# Designing an antibody Fv against thymidylate kinase

The target is thymidylate kinase from unclassified Nitrosomonadales: MNKPLFISLEGVDGAGKTTHIHFIEDYFRTKGLPFYMTREPGGTDLGEKLRLLLLHEEMDALTETMLMFAARCEHIQTIIKPKLDQGITVVSDRFTDATYAYQAGGKGVDARSIDVLKSLVQKDLDPDLTFLFDVPVEISIERLKDTRTMDKFEREEPIFHQSIRNAYLDLAQSFPQRFHVLNGTHAIEAIQDEIKLILDRRLG

The starting antibody, numbered sequentially along each chain: VH: QVQLQQSGTELKKPGASVKISCKATGYIFTWFPMEWIKQRPGHGLEWIGEINPKNGKTNYNENFKGKATFTANTSSNTVYMQLSSLTSEDSAVYYCARYDIDKGLDYWGQGTLVTVSA VL: DIVMTQSQKFMSTSVGDRVSVTCKASQNIDGALAWYQEKPGQSPKTLIYSAIYRMSGVPDRFTGSASGTDFTLTITNVQSEDLAEYFCQQYNKLPLTFGGGTKLEIK

Folding the sequences together gives this model.
């Protein structure tokens, strides 16, 4: 009987993350393991309302960071912690690493401000396992070309996307026990085999 | 609550034009593009195109360029689709639907039947 | 254009049964897949978005799943009110494209 995991999924848009979210859902369903799929910003009724503000309003980058953490606080308190306490694995499409990547790496928010908000909101709660889906910026841009799934962050300049990718890779280097970097240029099946291997080791 | 209210049934002759309205309530109109969908028996659902009411930008399915024209009035939270040079092939039910970046076409209008006959 | 294929045009089932409607995309759509329900005399209603998430108010007996470019809408404990046509639709790239539909009949 395995301890529940807190799993996060990270990466620049166009890296193929959503396709592999569905594979991970199928993994837990097929194994009969208790699990809960969620996302950020969002995951709660309040968080989904905050998501609409974050996606559609122009705002200062620090304000944006604070709204991300407001949504995260509600998400942790009402969903993530309760599910983990019930022995249910939680898989979140993005978490705090995305704030370091997008708001600090992309928009220049001081990472120390994010550290303060992280300490306040999540204390010692961190993902046990983070899948980082990584592709060169040129490939992510080509994949996003003429797509209808682009949000305000995805529509930014290539330099913004490169900064986010670099920030994610820096996080992965800093937390190599938690991060597993997946090469999003590989065949879908090969990436899925790698995900399965990692999950099998952790869950057993 | 999101509601999309379309204008009523249209009976037209070949060669005429028709303008269908779609009035949005219950959300911030300029935050979401509006999509137009054609439904004919035996032809399934077909995307006509979209308008972004924030800036008026349109995208048309190649099959409907020159046939359909979209406009939006942000004062009345209403989008319009005009179909020109009507033929019997234009007889269909036409839907407006709100586009959400996460959810696709998350809310649909009630549909507008257009009948083109001599 | 991304072609969405629903190979079963018609399915018949009974109240209480489990049924699965399938949909295949001609290329990777990064999970941007919706399922719509069109009941007789009504406009389409969105059931599932992003392949696996239910819209608010949709009963738990409707679930979406995905494997690569293969997508499934599963209805458990089928009810008489589930009589409808079910469409998949991709919203990853323009033009937006729909599957041909699957009519579900309830005995």
């Amino acid at each position: 009987m395995n301890k529940p995991l807190f799993i996060s999924l990270e990466g620049v848009d166009g890296a193929g993350k959503t396709t592999h979210i569905h594979f991970i859902e199928d993994y837990f369903r097929t194994k009969g393991l208790p699990f809960y799929m969620t996302r950020e910003p969002g995951g709660t009724d309040l968080g989904e309302k905050l998501r609409l503000l974050l996606l559609h309003e122009e705002m200062d980058a620090l304000t944006e960071t604070m709204l991300m953490f407001a949504a995260r606080c509600e998400h942790i308190q009402t969903i993530i912690k309760p599910k983990l306490d019930q022995g249910i694995t939680v898989v979140s499409d993005r978490f705090t690493d995305a704030t370091y990547a997008y708001q600090a790496g992309g928009k220049g928010v001081d990472a120390r401000s994010i550290d303060v908000l992280k300490s306040l909101v999540q204390k010692d709660l961190d993902p046990d396992l983070t899948f980082l889906f990584d592709v060169p910026v040129e490939i992510s841009i080509e994949r996003l070309k003429d797509t209808r799934t682009m949000d305000k962050f995805e529509r930014e300049e290539p330099i913004f996307h490169q900064s986010i990718r670099n920030a994610y890779l820096d996080l992965a280097q800093s937390f190599p026990q938690r991060f597993h970097v997946l090469n999003g240029t590989h065949a879908i099946e090969a990436i899925q085999d790698e995900i399965k291997l990692i999950l099998d080791r952790r869950l057993g | 609550q999101v509601q999309l209210q379309q204008s009523g049934t249209e009976l037209k002759k070949p060669g005429a034009s028709v303008k269908i309205s779609c009035k949005a309530t219950g959300y911030i109109f300029t935050w979401f593009p509006m999509e137009w969908i054609k439904q004919r028996p035996g032809h399934g659902l077909e995307w006509i195109g979209e308008i972004n009411p924030k800036n008026g930008k349109t995208n048309y399915n190649e099959n409907f360029k020159g046939k359909a024209t979209f406009t939006a009035n942000t004062s009345s939270n209403t989008v319009y689709m005009q179909l020109s040079s009507l033929t019997s092939e234009d007889s269909a039910v036409y839907y407006c639907a709100r586009y959400d970046i996460d959810k696709g076409l998350d809310y649909w209008g009630q549909g507008t039947l257009v009948t083109v006959s001599a | 254009d991304i072609v969405m294929t629903q190979s079963q045009k018609f399915m018949s089932t009974s109240v209480g049964d489990r049924v699965s409607v399938t949909c295949k995309a001609s290329q990777n759509i990064d999970g941007a897949l919706a399922w719509y329900q069109e009941k007789p005399g009504q406009s389409p209603k969105t059931l599932i978005y992003s392949a696996i998430y239910r819209m608010s108010g949709v009963p738990d007996r409707f679930t979406g799943s995905a494997s690569g470019t293969d997508f499934t809408l599963t209805i458990t404990n089928v009810q008489s009110e589930d009589l409808a046509e079910y469409f998949c639709q991709q919203y990853n790239k323009l033009p937006l494209t729909f599957g041909g539909g699957t009519k579900l009949e309830i005995k």

All structures and effects on binding described here come from computer prediction, not laboratory measurement.

## Design 1: heavy-chain D102→N

Q: D102, in CDR-H3, forms salt bridges with target R39 and R51 and packs against R39. What happens to binding if we go with D102→N?

A: Predicted binding gets much weaker, and the antibody no longer settles into a reliable position. Asparagine is about the size of aspartate but neutral, so it probably gives up the attraction to both arginines without adding any packing in return. The starting design remains the running best.

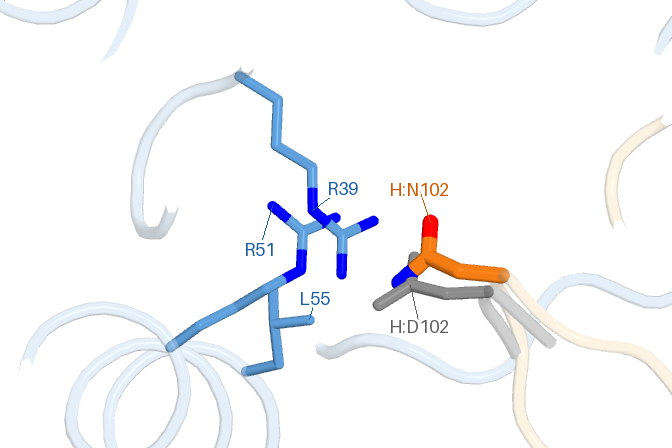
Heavy-chain D102→N near target R39, R51 and L55, with the old side chain gray, the new one orange and target residues blue. The close-ups each come from a single predicted structure, whose polar contacts are dashed; the text goes by what most predictions agree on, which may be fewer bonds.

## Design 2: light-chain N92→Y

Q: N92, in CDR-L3, hydrogen-bonds through its backbone to target T147 and R148. How does N92→Y affect recognition of the target?

A: Predicted recognition improves, and this becomes the running best. Y92 keeps the backbone bond to R148, packs against T147 and hydrogen-bonds to the backbone of target R143. Light-chain K93 now rests on T147 too. The larger ring probably fits this loop more closely, outweighing some lost packing at heavy-chain F32 and D102.

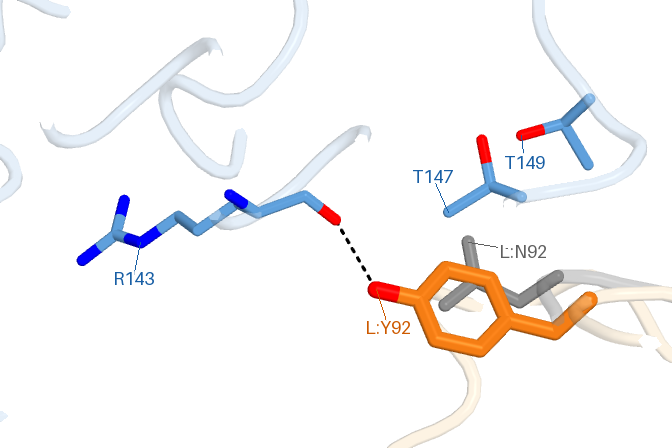
Light-chain N92→Y with target R143, T147 and T149.

## Design 3: heavy-chain I101→T

Q: I101, in CDR-H3, packs against target M150 and D151. If I101→T were the only difference from the running best, would binding remain the same?

A: Yes, the prediction is about the same. T101 packs against target T149 instead, suggesting that a smaller, more polar branched residue can find comparable contact along this loop. The running best keeps I101.

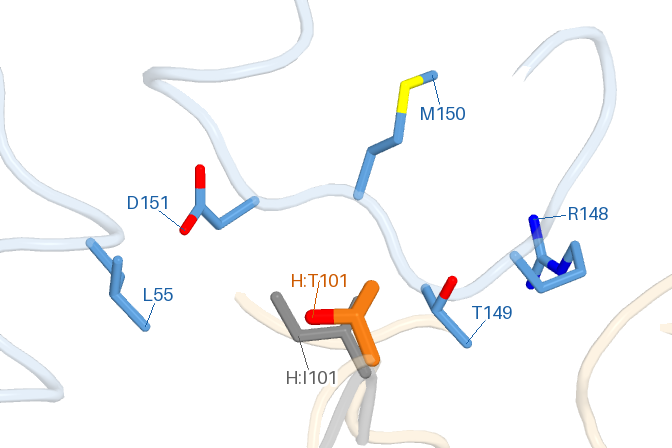
Heavy-chain I101→T with target L55 and R148 through D151.

## Design 4: light-chain G31→L + Y92→N

Q: G31, in CDR-L1, only grazes target T18 and H22, while Y92 contacts target R143, T147 and R148. Claim: the G31→L + Y92→N variant and the running best bind about equally. True or false?

A: False; the variant is predicted to bind worse and is dropped. N92 retains only the backbone bond to R148, L31 merely brushes T18, and light-chain S50 loses its backbone hydrogen bond to H22. Undoing the tyrosine plausibly costs something, given Design 2, but the added bulk at position 31 may contribute.

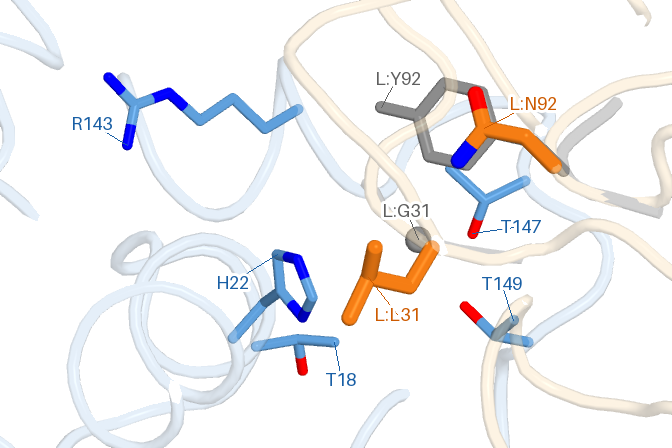
Light-chain G31→L + Y92→N with target T18, H22, R143, T147 and T149.

## Design 5: heavy-chain W31→Y + E35→Y

Q: In CDR-H1, W31 lies against target L52, L53, H56 and E57, and E35 forms a salt bridge with target R148. What happens to binding with W31→Y + E35→Y?

A: Nothing really; predicted binding is roughly unchanged. Y31 loses L53 but keeps the other packing and hydrogen-bonds to H56 and E57. Y35 gives up the salt bridge, while heavy-chain P33 and I101 gain packing on target T149 and R148, respectively. Gains and losses may cancel, and neither mutation is kept.

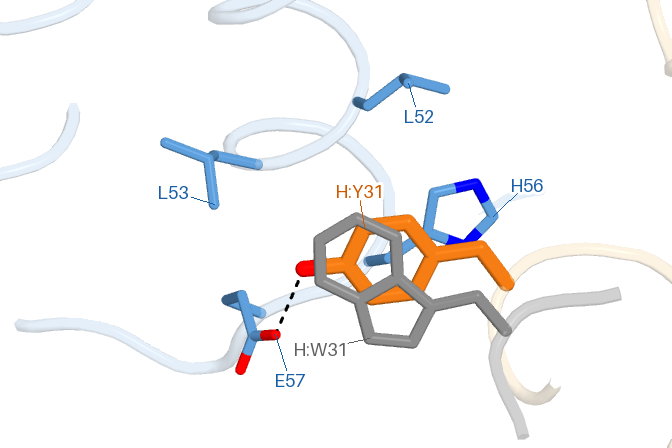
Heavy-chain W31→Y with target L52, L53, H56 and E57.

## Design 6: light-chain Y91→H + K93→M

Q: In CDR-L3, Y91 lightly touches target R148 and T149, and K93 packs against target T147. Could you help me understand the effect of Y91→H + K93→M on recognition?

A: Recognition looks essentially the same in the model. H91 is just as peripheral, and M93 still rests on T147, suggesting that a long side chain matters more at 93 than its charge. The running best stands.

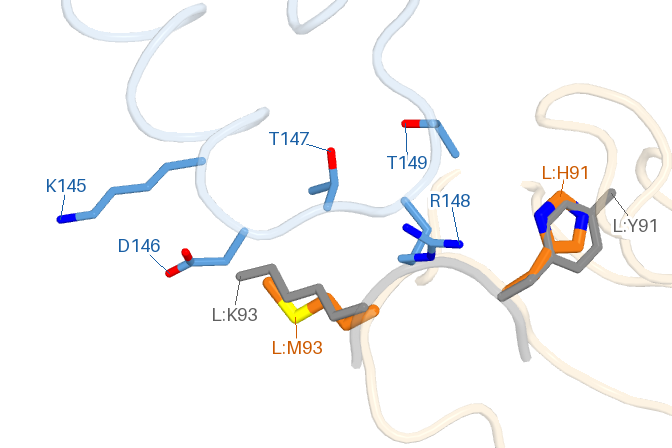
Light-chain Y91→H + K93→M with target K145 through T149.

## Design 7: heavy-chain Y99→N + light-chain G31→V

Q: Y99, in CDR-H3, packs against target R148 and hydrogen-bonds to its backbone. G31 sits at the fringe of target T18 and H22. With only Y99→N + G31→V changed, would binding remain the same?

A: No, it is predicted to fall sharply, with no dependable arrangement of the complex. Removing the ring beside R148 is a plausible cause, but so is crowding from a branched valine where glycine stood. The two cannot be separated, and both are discarded.

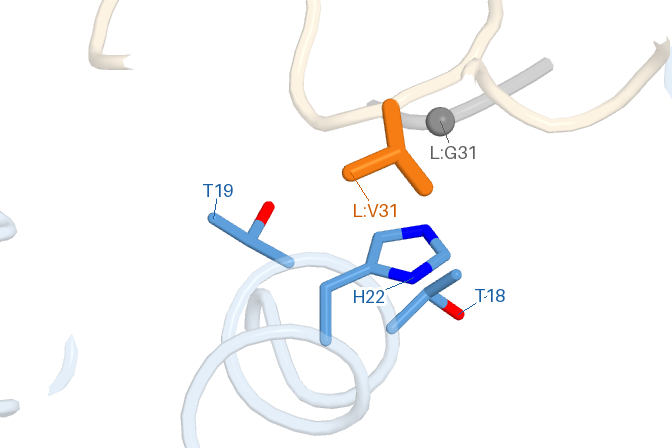
Light-chain G31→V with target T18, T19 and H22.

## Design 8: heavy-chain D100→E + light-chain L94→N

Q: D100, in CDR-H3, has no consistent target contact, and L94, in CDR-L3, packs against target R148. Claim: D100→E + L94→N leaves binding about equal. True or false?

A: False; the variant is predicted to bind better and becomes the running best. N94 hydrogen-bonds to R148, and E100 just reaches target L52. Heavy-chain K103 gains a salt bridge with target E48, and heavy-chain F32 regains its packing on L52, although heavy-chain D102 loses its bridge to target R39. A polar partner for R148 and a shifted CDR-H3 could each explain the gain.

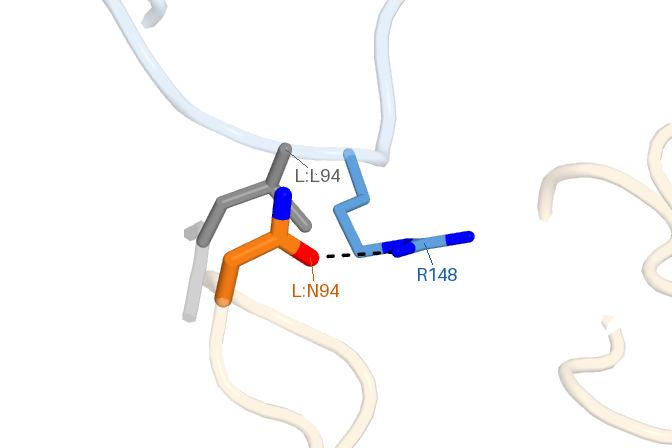
Light-chain L94→N with target R148.

## Design 9: heavy-chain F32→Q

Q: F32, in CDR-H1, packs against target L52. What does F32→Q do to binding?

A: Predicted binding gets weaker, so F32 stays. Q32 only skims target L52 and H56, and a new hydrogen bond from heavy-chain E100 to H56 does not make up the difference. A flexible polar amide probably covers the leucine less well than a hydrophobic ring.

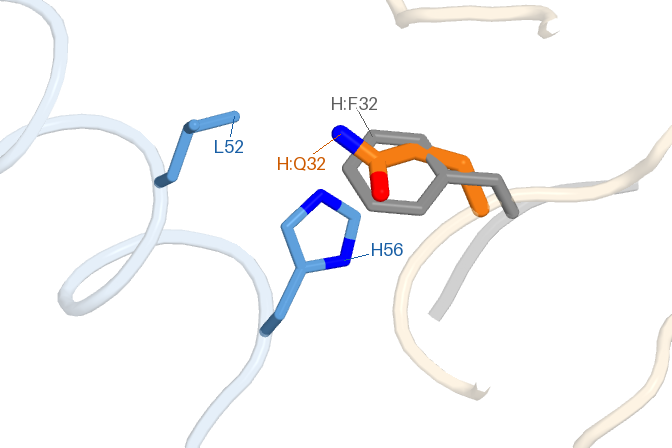
Heavy-chain F32→Q with target L52 and H56.

## Design 10: heavy-chain D102→W + light-chain S50→L

Q: D102 now bridges only to target R51, and S50, in CDR-L2, hydrogen-bonds through its backbone to target H22. How does D102→W + S50→L affect recognition?

A: Predicted recognition improves, and both mutations enter the running best. W102 packs against target R39, P41 and R51, while heavy-chain E100 takes over the salt bridge to R51. L50 keeps the backbone bond, and light-chain Y53 gains packing on R39.

Unlike the asparagine of Design 1, tryptophan offers arginines a broad face to lie against, which may compensate for the lost charge. L50 could also contribute, since neither mutation is tested alone.

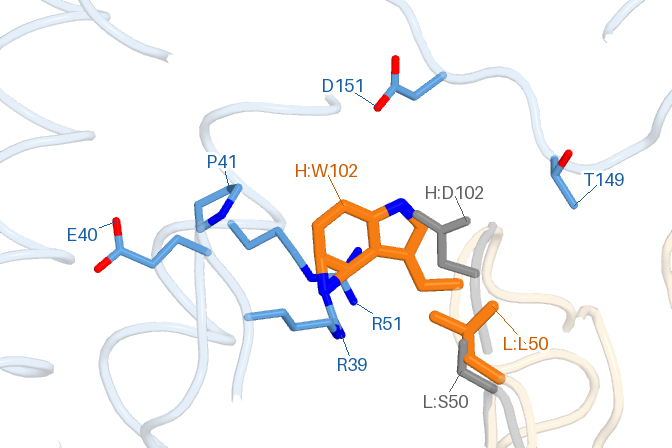
Heavy-chain D102→W + light-chain S50→L with target R39, E40, P41, R51, T149 and D151.

## Design 11: light-chain Y49→M + Y53→T

Q: Framework residue Y49 grazes target E48, and Y53, in CDR-L2, lies along target strand residues M37, T38 and R39. If Y49→M + Y53→T were the only difference, would binding hold steady?

A: No, it is predicted to decrease greatly, and both tyrosines stay. Neither replacement keeps a stable target contact, and heavy-chain W102 loses its packing on target R39 and P41. Y53 is the likelier source of the loss given its wider contact, though Y49 may help support the neighbouring rings.

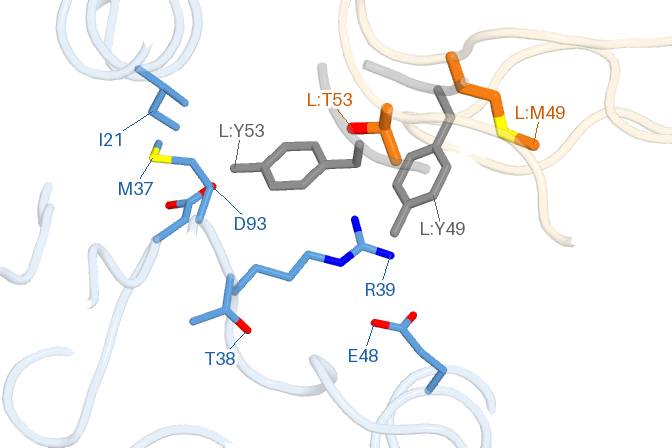
Light-chain Y49→M + Y53→T with target I21, M37, T38, R39, E48 and D93.

## Design 12: heavy-chain W102→E + K103→H

Q: W102 packs against target R39, P41 and R51. K103 pairs with target E48 but sits near the like-charged R51. Claim: the W102→E + K103→H variant binds about as well as the running best. True or false?

A: True, the two are predicted to bind about equally. E102 forms salt bridges with both arginines but lies close to the negative E48, while H103 makes only slight contact. Position 102 appears able to engage the arginines through either charge or aromatic packing. The running best is unchanged.

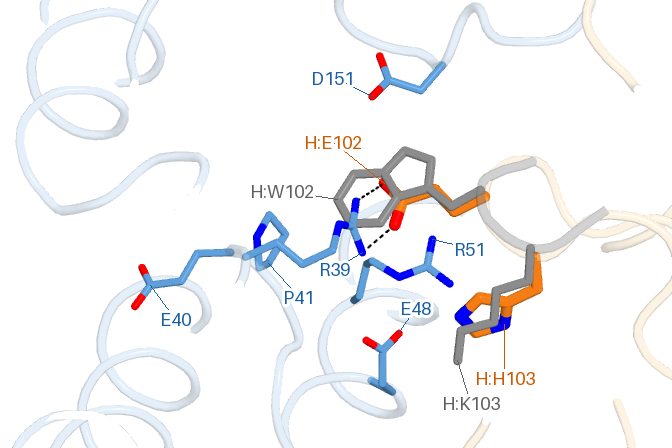
Heavy-chain W102→E + K103→H with target R39, E40, P41, E48, R51 and D151.

## Design 13: heavy-chain N52→D + Y99→W

Q: N52, in CDR-H2, makes no lasting target contact, while Y99 packs against and hydrogen-bonds to target R148. What happens to binding if we go with N52→D + Y99→W?

A: Very little, according to the prediction, and neither is adopted. D52 also stays clear of the target. W99 loses the hydrogen bond but still packs against R148, suggesting that the ring matters more than the hydroxyl.

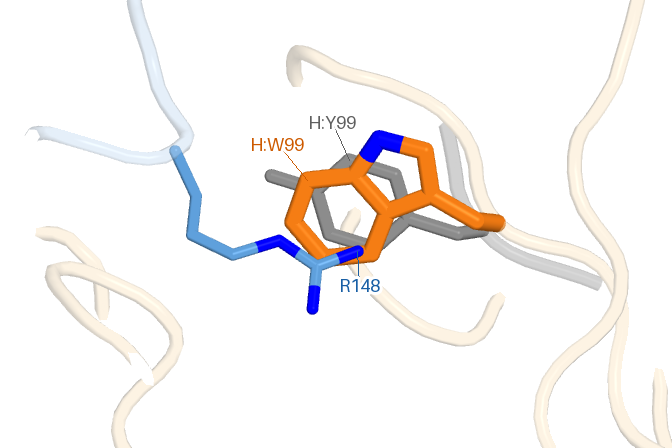
Heavy-chain Y99→W with target R148.

## Design 14: heavy-chain F32→T + light-chain S56→F

Q: F32 rests on target L52, and S56, in CDR-L2, hydrogen-bonds to target D45. What is the effect of F32→T + S56→F on recognition?

A: Predicted recognition suffers badly, and the model finds no convincing placement for the antibody. Threonine probably covers L52 poorly, as glutamine does in Design 9, while phenylalanine has no hydroxyl to offer D45. Either or both could be responsible, and the pair is dropped.

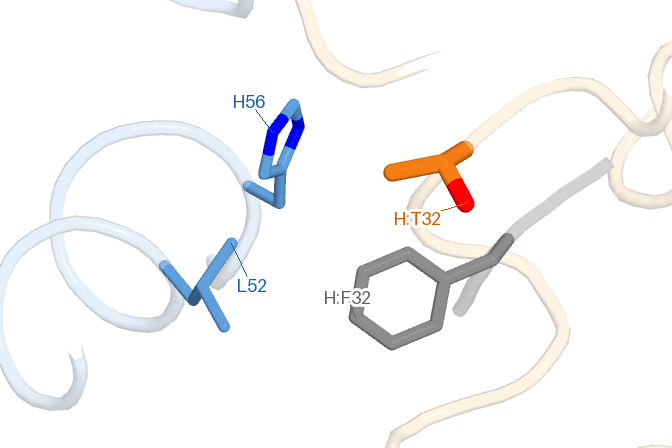
Heavy-chain F32→T with target L52 and H56.

## The overall best

Design 10 is the overall best, with a confidently modelled interface and much better predicted binding than the start. It carries heavy-chain D100→E + D102→W and light-chain S50→L + N92→Y + L94→N.

Its sequence: VH: QVQLQQSGTELKKPGASVKISCKATGYIFTWFPMEWIKQRPGHGLEWIGEINPKNGKTNYNENFKGKATFTANTSSNTVYMQLSSLTSEDSAVYYCARYEIWKGLDYWGQGTLVTVSA VL: DIVMTQSQKFMSTSVGDRVSVTCKASQNIDGALAWYQEKPGQSPKTLIYLAIYRMSGVPDRFTGSASGTDFTLTITNVQSEDLAEYFCQQYYKNPLTFGGGTKLEIK

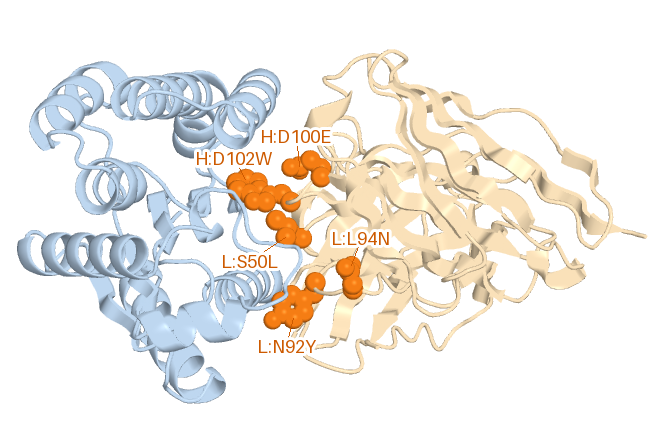
The whole final complex, with the target pale blue, the antibody pale orange and side chains that differ from the start as orange spheres.

## What this target wants from a binder

The predictions favor surrounding target R148 with an aromatic ring at heavy-chain 99, acidic partners at heavy-chain 35 and 50, and light-chain N94 and L96, although the bridge from 35 appears replaceable. Beside them, light-chain 92 does better as tyrosine than asparagine, covering target T147.

Against target R39 and R51, they favor tryptophan or an acid at heavy-chain 102, with heavy-chain E100 pairing with R51 and light-chain Y53 lying along the target strand. Around target L52, they favor rings at heavy-chain 31 and 32. Heavy-chain 101 and light-chain 91 and 93 tolerate the substitutions tried.

The predictions disfavor asparagine at heavy-chain 102 and polar replacements for heavy-chain F32. Less certainly, because these mutations come in pairs, they argue against removing the ring at heavy-chain 99, replacing light-chain Y49 and Y53, or adding bulk at light-chain G31 or S56.